Interviewer: What is the target?

Designer: An acyl carrier protein from Streptomyces lavendulae. The site is a mostly helical surface rich in aspartate and glutamate.

Interviewer: The target sequence is: MTTEDFGEDIESIRRWVADKLIEIISELLRRDVRDVNPKTGLECELELDSIHRVELSTRISRICGISAEVEEMDDAETFGQLTEIIAQAVSTASKKRDGIRNA

The starting antibody Fv is: VH: EVQLQQSGPELVKPGASVKMSCKASGYLFSFFYMHWVKQKPGQGLEWIGYIKPISGDIKYNEKFKGKATLTSDKSSSTAYMELSSLTSEDSAVYYCARGKLMNYWGQGTLVTVSA VL: DIVMTQSPATLSVTPGDRVSLSCRASQSVRHEFHWYRQKSHESPRLLIKYASVSMSGIPSRFSGSGSGSDFTLSINSVEPEDVGVYYCQNSLNNTYTFGSGTKLEIK

Folding the sequences together gives this model.
Amino acid sequence: MTTEDFGEDIESIRRWVADKLIEIISELLRRDVRDVNPKTGLECELELDSIHRVELSTRISRICGISAEVEEMDDAETFGQLTEIIAQAVSTASKKRDGIRNA
Amino acid sequence: EVQLQQSGPELVKPGASVKMSCKASGYLFSFFYMHWVKQKPGQGLEWIGYIKPISGDIKYNEKFKGKATLTSDKSSSTAYMELSSLTSEDSAVYYCARGKLMNYWGQGTLVTVSA
Amino acid sequence: DIVMTQSPATLSVTPGDRVSLSCRASQSVRHEFHWYRQKSHESPRLLIKYASVSMSGIPSRFSGSGSGSDFTLSINSVEPEDVGVYYCQNSLNNTYTFGSGTKLEIK
């Protein structure tokens, strides 16, 4: 599923990204991560190390069709911050594709 | 898109203070670390500290505690650094750099401390 | 305090040469290790993060390796545009330390 599949508002993108992140994080940690909310700490609560973070970034960027903007994911400390960074990158990529397609 | 515009060069006397700015655009200013880095002429890079505007978290290199003061203004997307009690050892270029891993840098602010 | 020791201090090469730049941390920094390049009169640029992850737009001739305390930046065929000073950096526990730099120059 790519950014072309979203022609919708930022909230819909945010919700979809959050679901995909939970799936990837569960796979990386080899356990069902539950009770994740925007305030959940990525390192202190979920215990993602830098290798996990690199793999997470790689997987989510492939799913979302974003590559340059994912480098900003390193700054996220909470699940909500990570979701917001990715959702903004997805929204930006979608707008660029819409501009090219309409031209 | 991401731009960091630093304030212009400063020529100052020993003992004075200087406050420089780093104006950010093209990204969500509050979400990202803003670092400051010192480079004396012909020498290497020295980390001063960072501020994370959303939380106000600040961390200094121990060497610069008492020398540098970091602040930010979210409404203007601007980070500031003030250097106090200037000596010739403070003559350097000072960079701001955005992101936990410093992936975007300003152009630098030259500070010259001259008697 | 973590000390980052780079070697050599200066590296003079011919275009096409394969080169390696070394950086040693005084204690383990795991994968919290990065490489920057600064060209003359320019701001530094992040090349490699987390020891081996290349940033967008970095030519494939650059690669990083190592973990813990010993790290290497390799350029498998040096181009004239690679001239500059290369800095290693650790970021362990959100505390940042740069190495003293390796100057890469063309003979």
């Amino acid at each position: 599923m790519t950014t072309e599949d979203f022609g919708e508002d930022i909230e819909s993108i945010r919700r979809w990204v959050a679901d995909k992140l939970i799936e990837i994080i569960s796979e990386l940690l080899r356990r069902d991560v539950r009770d994740v909310n925007p305030k959940t700490g990525l390192e202190c609560e979920l215990e993602l190390d830098s290798i996990h973070r690199v793999e997470l970034s790689t997987r989510i960027s492939r799913i979302c069709g974003i590559s340059a903007e994912v480098e900003e994911m390193d700054d996220a400390e909470t699940f909500g911050q990570l979701t917001e960074i990715i959702a903004q990158a997805v929204s930006t990529a979608s707008k660029k594709r819409d501009g090219i397609r309409n031209a | 898109e991401v731009q960091l515009q630093q304030s212009g060069p400063e020529l100052v006397k020993p003992g004075a203070s200087v406050k420089m700015s780093c104006k950010a655009s093209g990204y969500l200013f509050s979400f990202f670390y803003m670092h400051w880095v010192k480079q004396k002429p012909g020498q290497g890079l020295e980390w001063i500290g960072y501020i994370k505007p959303i939380s106000g978290d600040i961390k200094y290199n121990e060497k610069f505690k008492g020398k540098a003061t970091l602040t930010s203004d979210k409404s203007s997307s601007t980070a500031y650094m003030e250097l106090s009690s200037l000596t010739s050892e403070d003559s350097a270029v000072y960079y701001c750099a955005r992101g936990k891993l410093m992936n975007y840098w300003g152009q630098g602010t030259l500070v010259t401390v001259s008697a | 305090d973590i000390v980052m020791t780079q070697s050599p201090a200066t590296l003079s090469v011919t275009p096409g040469d394969r080169v390696s730049l070394s950086c040693r941390a005084s204690q383990s920094v795991r994968h919290e290790f990065h490489w920057y390049r600064q060209k003359s009169h320019e701001s530094p640029r992040l090349l490699i993060k987390y020891a081996s992850v290349s940033m967008s737009g970095i030519p494939s001739r650059f690669s990083g390796s190592g973990s813990g305390s010993d790290f290497t930046l390799s350029i498998n065929s040096v181009e004239p545009e690679d001239v500059g000073v290369y800095y290693c950096q650790n970021s362990l526990n959100n505390t940042y330390t740069f190495g003293s730099g390796t100057k890469l120059e063309i003979k």

How should I read the results?

Designer: Structures and binding changes alike are computer predictions, not measurements. Each round mutates the template, the best design so far. Numbering is sequential along each chain, and antibody residues are marked heavy-chain or light-chain.

Interviewer: What does heavy-chain F32Y+Y33H+L101E do?

Designer: Predicted affinity falls sharply. In the template, these positions touch target E72, D74, D75 and E77; the variant has no reliable placement. Glutamate beside D74 may be repelled, but the mutations aren't separated.

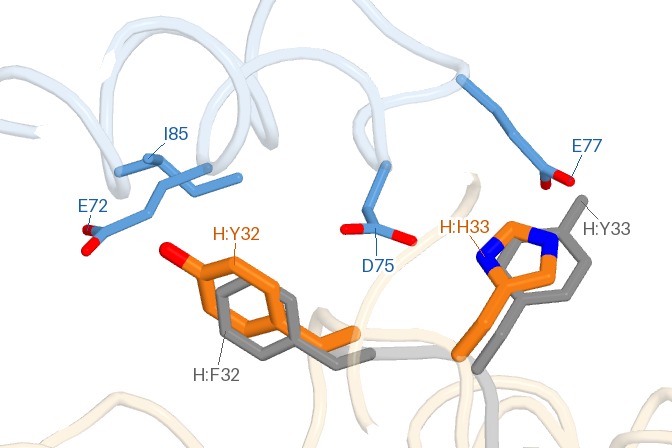
Heavy-chain F32Y+Y33H near target E72, D75 and E77, with old side chains gray, new ones orange and target residues blue. In every panel, a dashed line is a polar contact in that particular model; the text counts only contacts that most of the models share.

Interviewer: And heavy-chain R98W with light-chain Y50F+S56R?

Designer: That is predicted to weaken binding greatly, leaving the pose uncertain. Tryptophan cannot keep the arginine's salt bridge to target E72, a plausible cause, though side chains facing D74 and E71 change too.

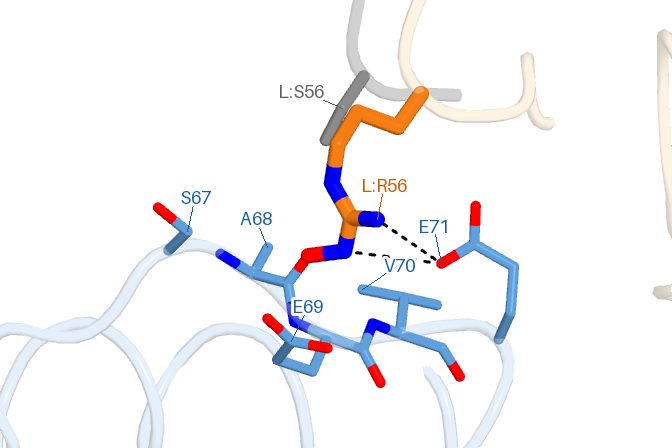
Light-chain S56R beside target S67 through E71.

Interviewer: Heavy-chain F31Y with light-chain S56L?

Designer: Predicted affinity rises, and both enter the template. The phenylalanine touched target E84; tyrosine also reaches Q81 and I85. Leucine trades serine's side-chain hydrogen bond to E71 for contact with A68, keeping the backbone bond. Broader packing at either position may outweigh contacts lost elsewhere with I51 and D74.

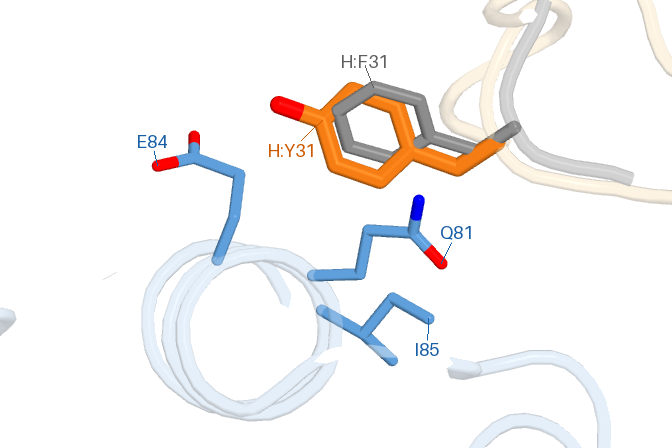
Heavy-chain F31Y with target Q81, E84 and I85.

Interviewer: What about heavy-chain Y33R+I54N+R98H?

Designer: Modelled binding is far weaker, with no dependable pose. The tyrosine hydrogen-bonded to target E77, the isoleucine grazed Q81, and the arginine paired with E72. Histidine, shorter and mostly neutral, probably cannot maintain that pairing.

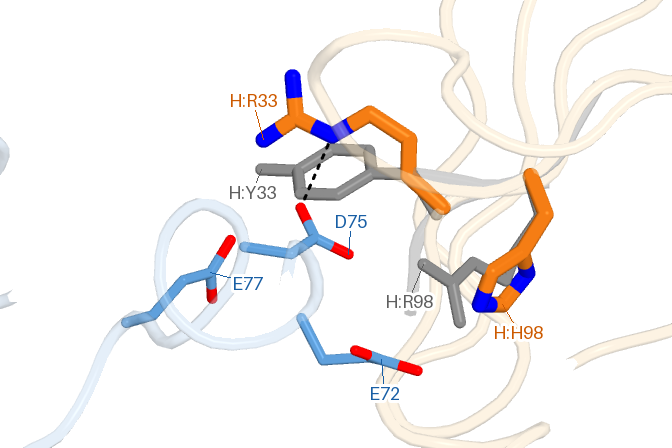
Heavy-chain Y33R+R98H with target E72, D75 and E77.

Interviewer: Heavy-chain Y31T+F32N with light-chain K49P?

Designer: Predicted affinity drops steeply, and the new contacts are uncertain. The mutations remove aromatic rings lying against target E72, D75, Q81, E84 and I85, plus a lysine paired with D74. Any of these losses could matter.

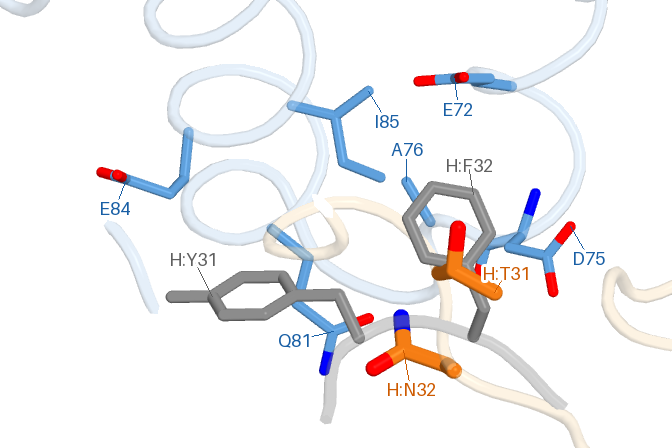
Heavy-chain Y31T+F32N, overlaid on the template's pose, near target E72, D75, E84 and I85.

Interviewer: How does heavy-chain K52R+G99R with light-chain L56Y fare?

Designer: It is predicted to weaken binding. Heavy-chain R99 gains a salt bridge to target D75, but heavy-chain R98 loses its own to E72, so the arginines may compete. Heavy-chain R52 keeps E77 but loses the hydrogen bond to Q81, while the tyrosine exchanges A68 and E71 for E69.

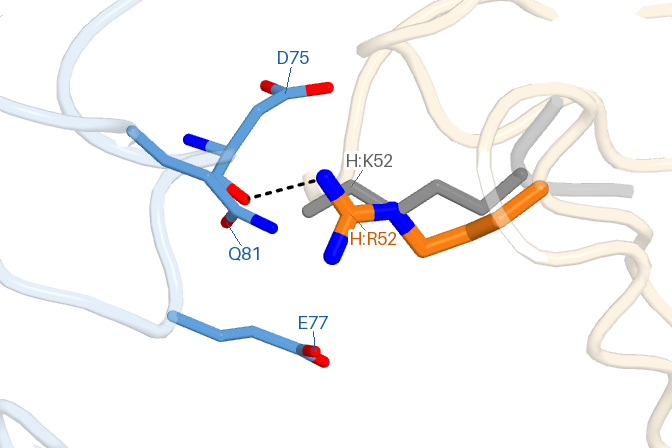
Heavy-chain K52R with target D75, E77 and Q81.

Interviewer: Heavy-chain Y27E?

Designer: This is predicted to strengthen binding and is carried forward. The tyrosine had no stable contact, whereas glutamate rests against target Q88; heavy-chain Y104 also meets E72. An acid may suit this spot because its partner is polar but uncharged.

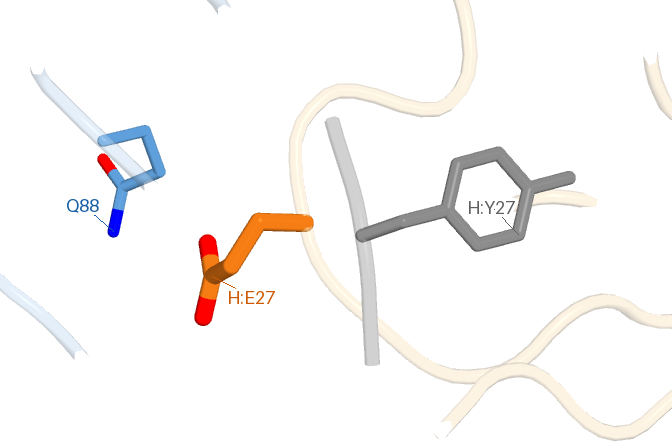
Heavy-chain Y27E beside target Q88.

Interviewer: And heavy-chain F32M?

Designer: Predicted affinity falls. Methionine keeps target E72 and D75 but misses I85, and the E72 salt bridge and heavy-chain E27's contact with Q88 disappear. The rigid ring may brace its neighbours better than a flexible chain.

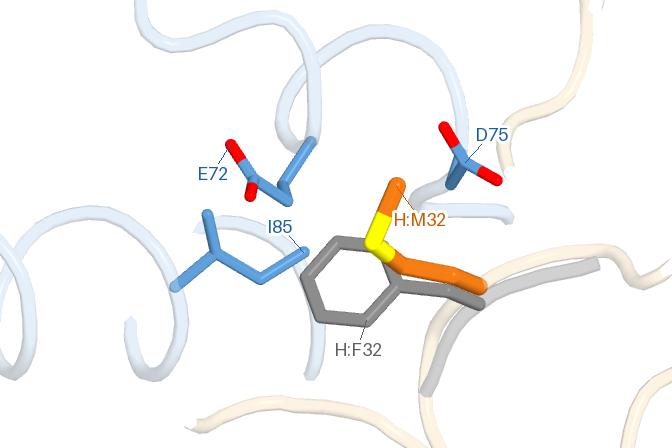
Heavy-chain F32M with target E72, D75 and I85.

Interviewer: Heavy-chain G99D+L101A?

Designer: Binding is predicted to weaken greatly. Where glycine skimmed target D75, aspartate sits close to both E72 and D75, suggesting repulsion. The antibody shifts and loses the E72 salt bridge. Alanine gives up only a faint contact with D74.

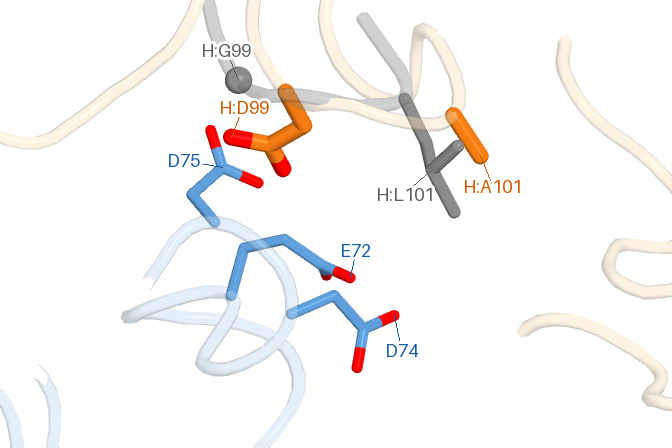
Heavy-chain G99D+L101A with target E72, D74 and D75.

Interviewer: What happens with heavy-chain Y31W+K52R?

Designer: Predicted affinity falls sharply. Tryptophan loses target I85 and heavy-chain I54 leaves Q81, while arginine keeps lysine's bonds to D75 and E77. These modest changes don't explain so large a drop.

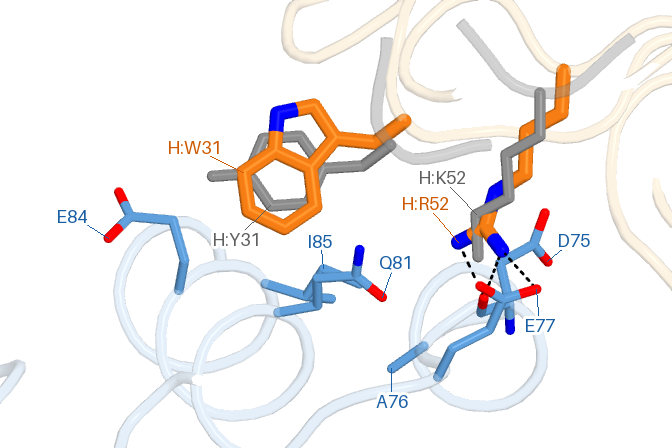
Heavy-chain Y31W+K52R with target D75, E77, Q81 and I85.

Interviewer: Heavy-chain Y33F with light-chain M55Y+L56H?

Designer: Predicted affinity rises, making this the template. Leucine touched target A68; histidine adds S67 and E71, including a backbone hydrogen bond to E71. The new tyrosine stays against E71, which gains a salt bridge from light-chain K49. Phenylalanine gives up the hydrogen bond to E77 but retains the backbone bond to D75. The gain may arise around E71, though no mutation is isolated.

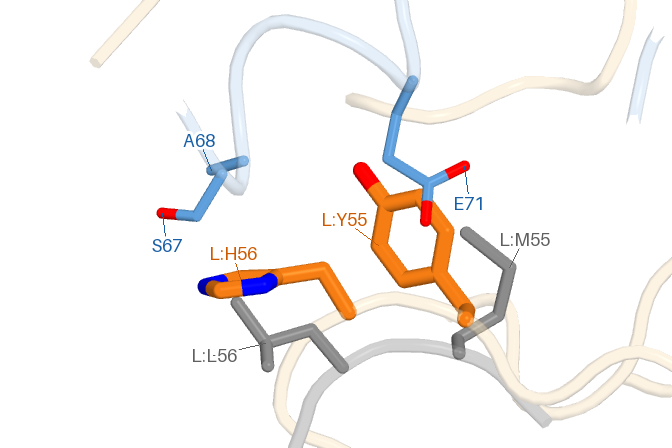
Light-chain M55Y+L56H with target S67, A68 and E71.

Interviewer: Heavy-chain R98K?

Designer: It is predicted to weaken binding severely. Lysine keeps the charge but loses the salt bridge to target E72, and heavy-chain F33's bond to D75 goes too. Arginine's reach and forked tip seem to matter here.

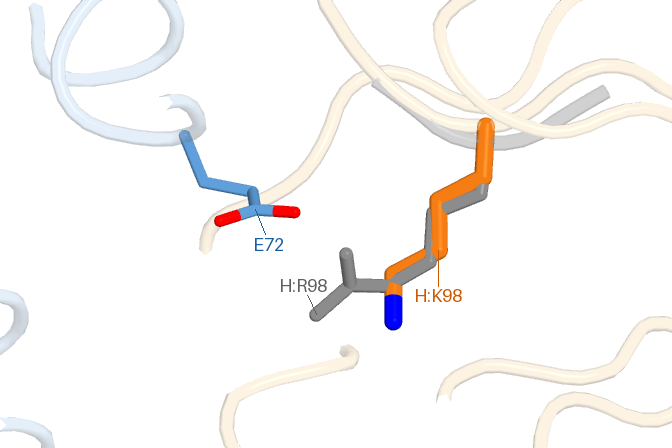
Heavy-chain R98K beside target E72.

Interviewer: How about heavy-chain G99P?

Designer: Predicted affinity plunges. Proline makes more contact with target E72 and D75 than glycine did, yet packing elsewhere against E77, Q81 and Q88 is lost. Its ring may distort a loop that needs glycine's small size or flexibility.

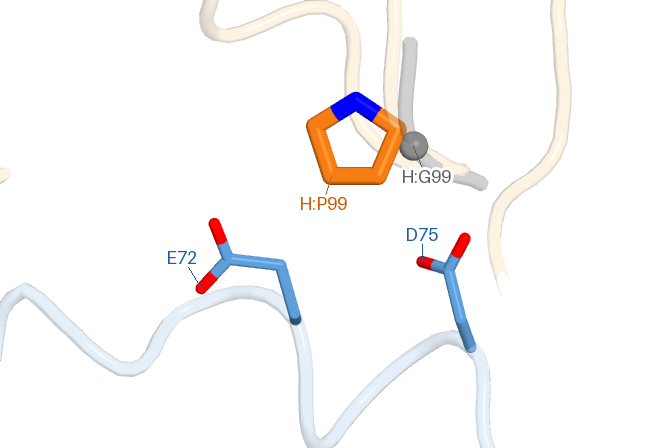
Heavy-chain G99P with target E72 and D75.

Interviewer: Heavy-chain K100R with light-chain Y55W?

Designer: Modelled binding weakens. Arginine retains target D74 and D75, and tryptophan retains E71, but E71 loses its bonds to heavy-chain N103 and light-chain K49. The extra bulk may displace those neighbours.

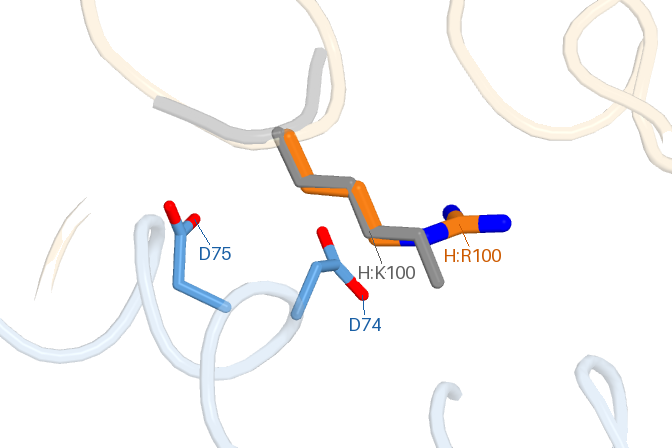
Heavy-chain K100R with target D74 and D75.

Interviewer: And heavy-chain Y31D+F32W with light-chain K49R?

Designer: Predicted affinity falls steeply, and the antibody moves. Aspartate loses target Q81 and E84, perhaps repelled by the latter. Tryptophan only brushes D75, and arginine fails to keep lysine's salt bridges to E71 and D74.

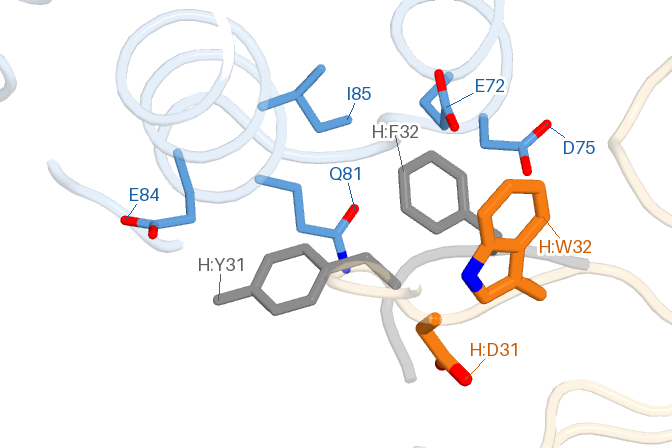
Heavy-chain Y31D+F32W with target D75, Q81 and E84.

Interviewer: Heavy-chain F32W alone?

Designer: It is predicted to weaken binding, though less than the combination. Tryptophan hydrogen-bonds to target E72 but loses phenylalanine's contacts with D75 and I85, suggesting the larger ring fits poorly.

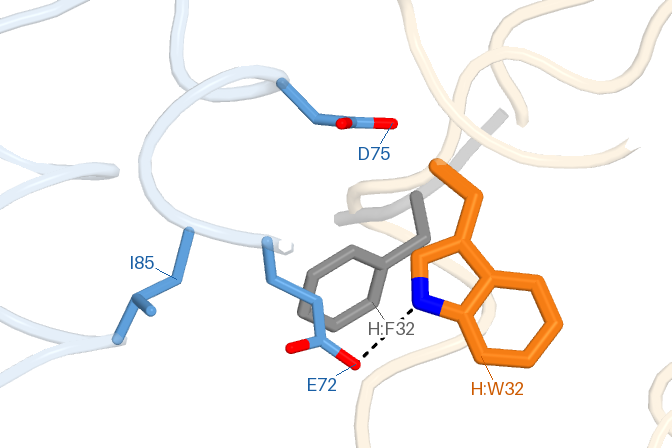
Heavy-chain F32W with target E72, D75 and I85.

Interviewer: Heavy-chain K52S+R98H with light-chain S54Y?

Designer: Expected affinity falls drastically, and no trustworthy pose emerges. Removing the positive partners of target E77 and E72 is a likely cause, although the tyrosine, replacing a serine that grazed E71, could contribute.

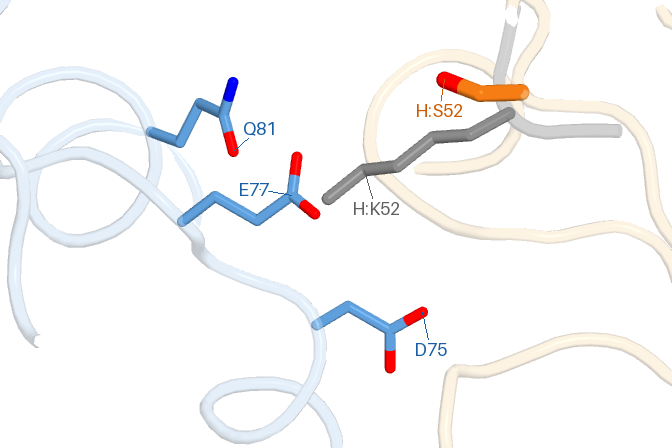
Heavy-chain K52S, overlaid on the template's pose, near target D75, E77 and Q81.

Interviewer: Light-chain E32A?

Designer: Predicted affinity is essentially unchanged, so the template stays. Glutamate only skimmed target S50, and alanine makes no lasting contact. Heavy-chain N103's hydrogen bond to E71 also goes, at little apparent cost.

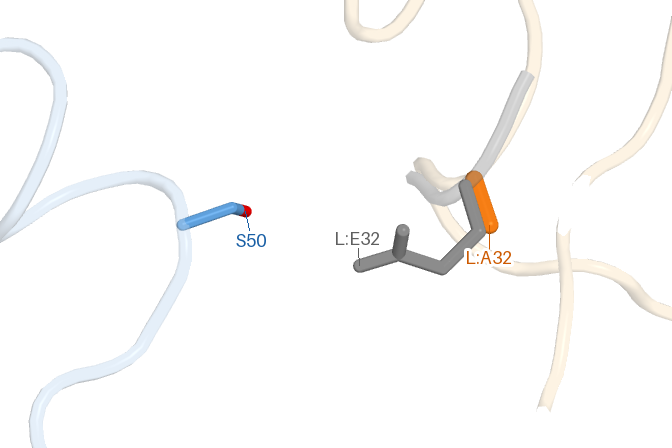
Light-chain E32A near target S50.

Interviewer: Which design is best overall?

Designer: The one combining heavy-chain Y27E+F31Y+Y33F with light-chain M55Y+S56H. Its predicted binding is far stronger than the start's, and its interface is modelled with confidence.

Its sequence is: VH: EVQLQQSGPELVKPGASVKMSCKASGELFSYFFMHWVKQKPGQGLEWIGYIKPISGDIKYNEKFKGKATLTSDKSSSTAYMELSSLTSEDSAVYYCARGKLMNYWGQGTLVTVSA VL: DIVMTQSPATLSVTPGDRVSLSCRASQSVRHEFHWYRQKSHESPRLLIKYASVSYHGIPSRFSGSGSGSDFTLSINSVEPEDVGVYYCQNSLNNTYTFGSGTKLEIK

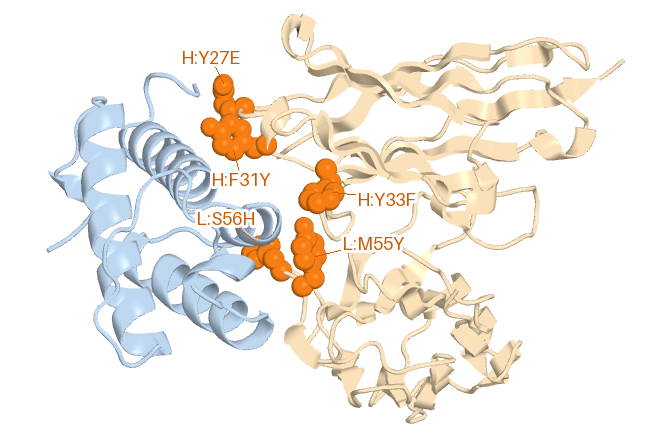
The final complex, with the target pale blue, the antibody pale orange and side chains differing from the start as orange spheres.

Interviewer: So what does this target want from a binder?

Designer: The predictions favor precisely placed positive charges: heavy-chain R98 against target E72, heavy-chain K52 against E77, heavy-chain K100 beside D74 and D75, and light-chain K49 between E71 and D74. Every variant swapping lysine and arginine at these positions loses predicted affinity, though only heavy-chain R98K appears alone.

Around those charges, they favor well-fitted rings: heavy-chain Y31 along target Q81 and E84, heavy-chain F32 across E72, D75 and I85, heavy-chain F33 with its backbone bonded to D75, light-chain Y50 over V54 and D74, and light-chain Y55 and H56 around E71. Heavy-chain G99 seems best left as glycine.

They disfavor tryptophan or small polar residues at heavy-chain positions 31 and 32, and new acids facing the target's own, though much of that evidence comes from combined mutations. The added acid they do favor, heavy-chain E27, faces the target's neutral Q88.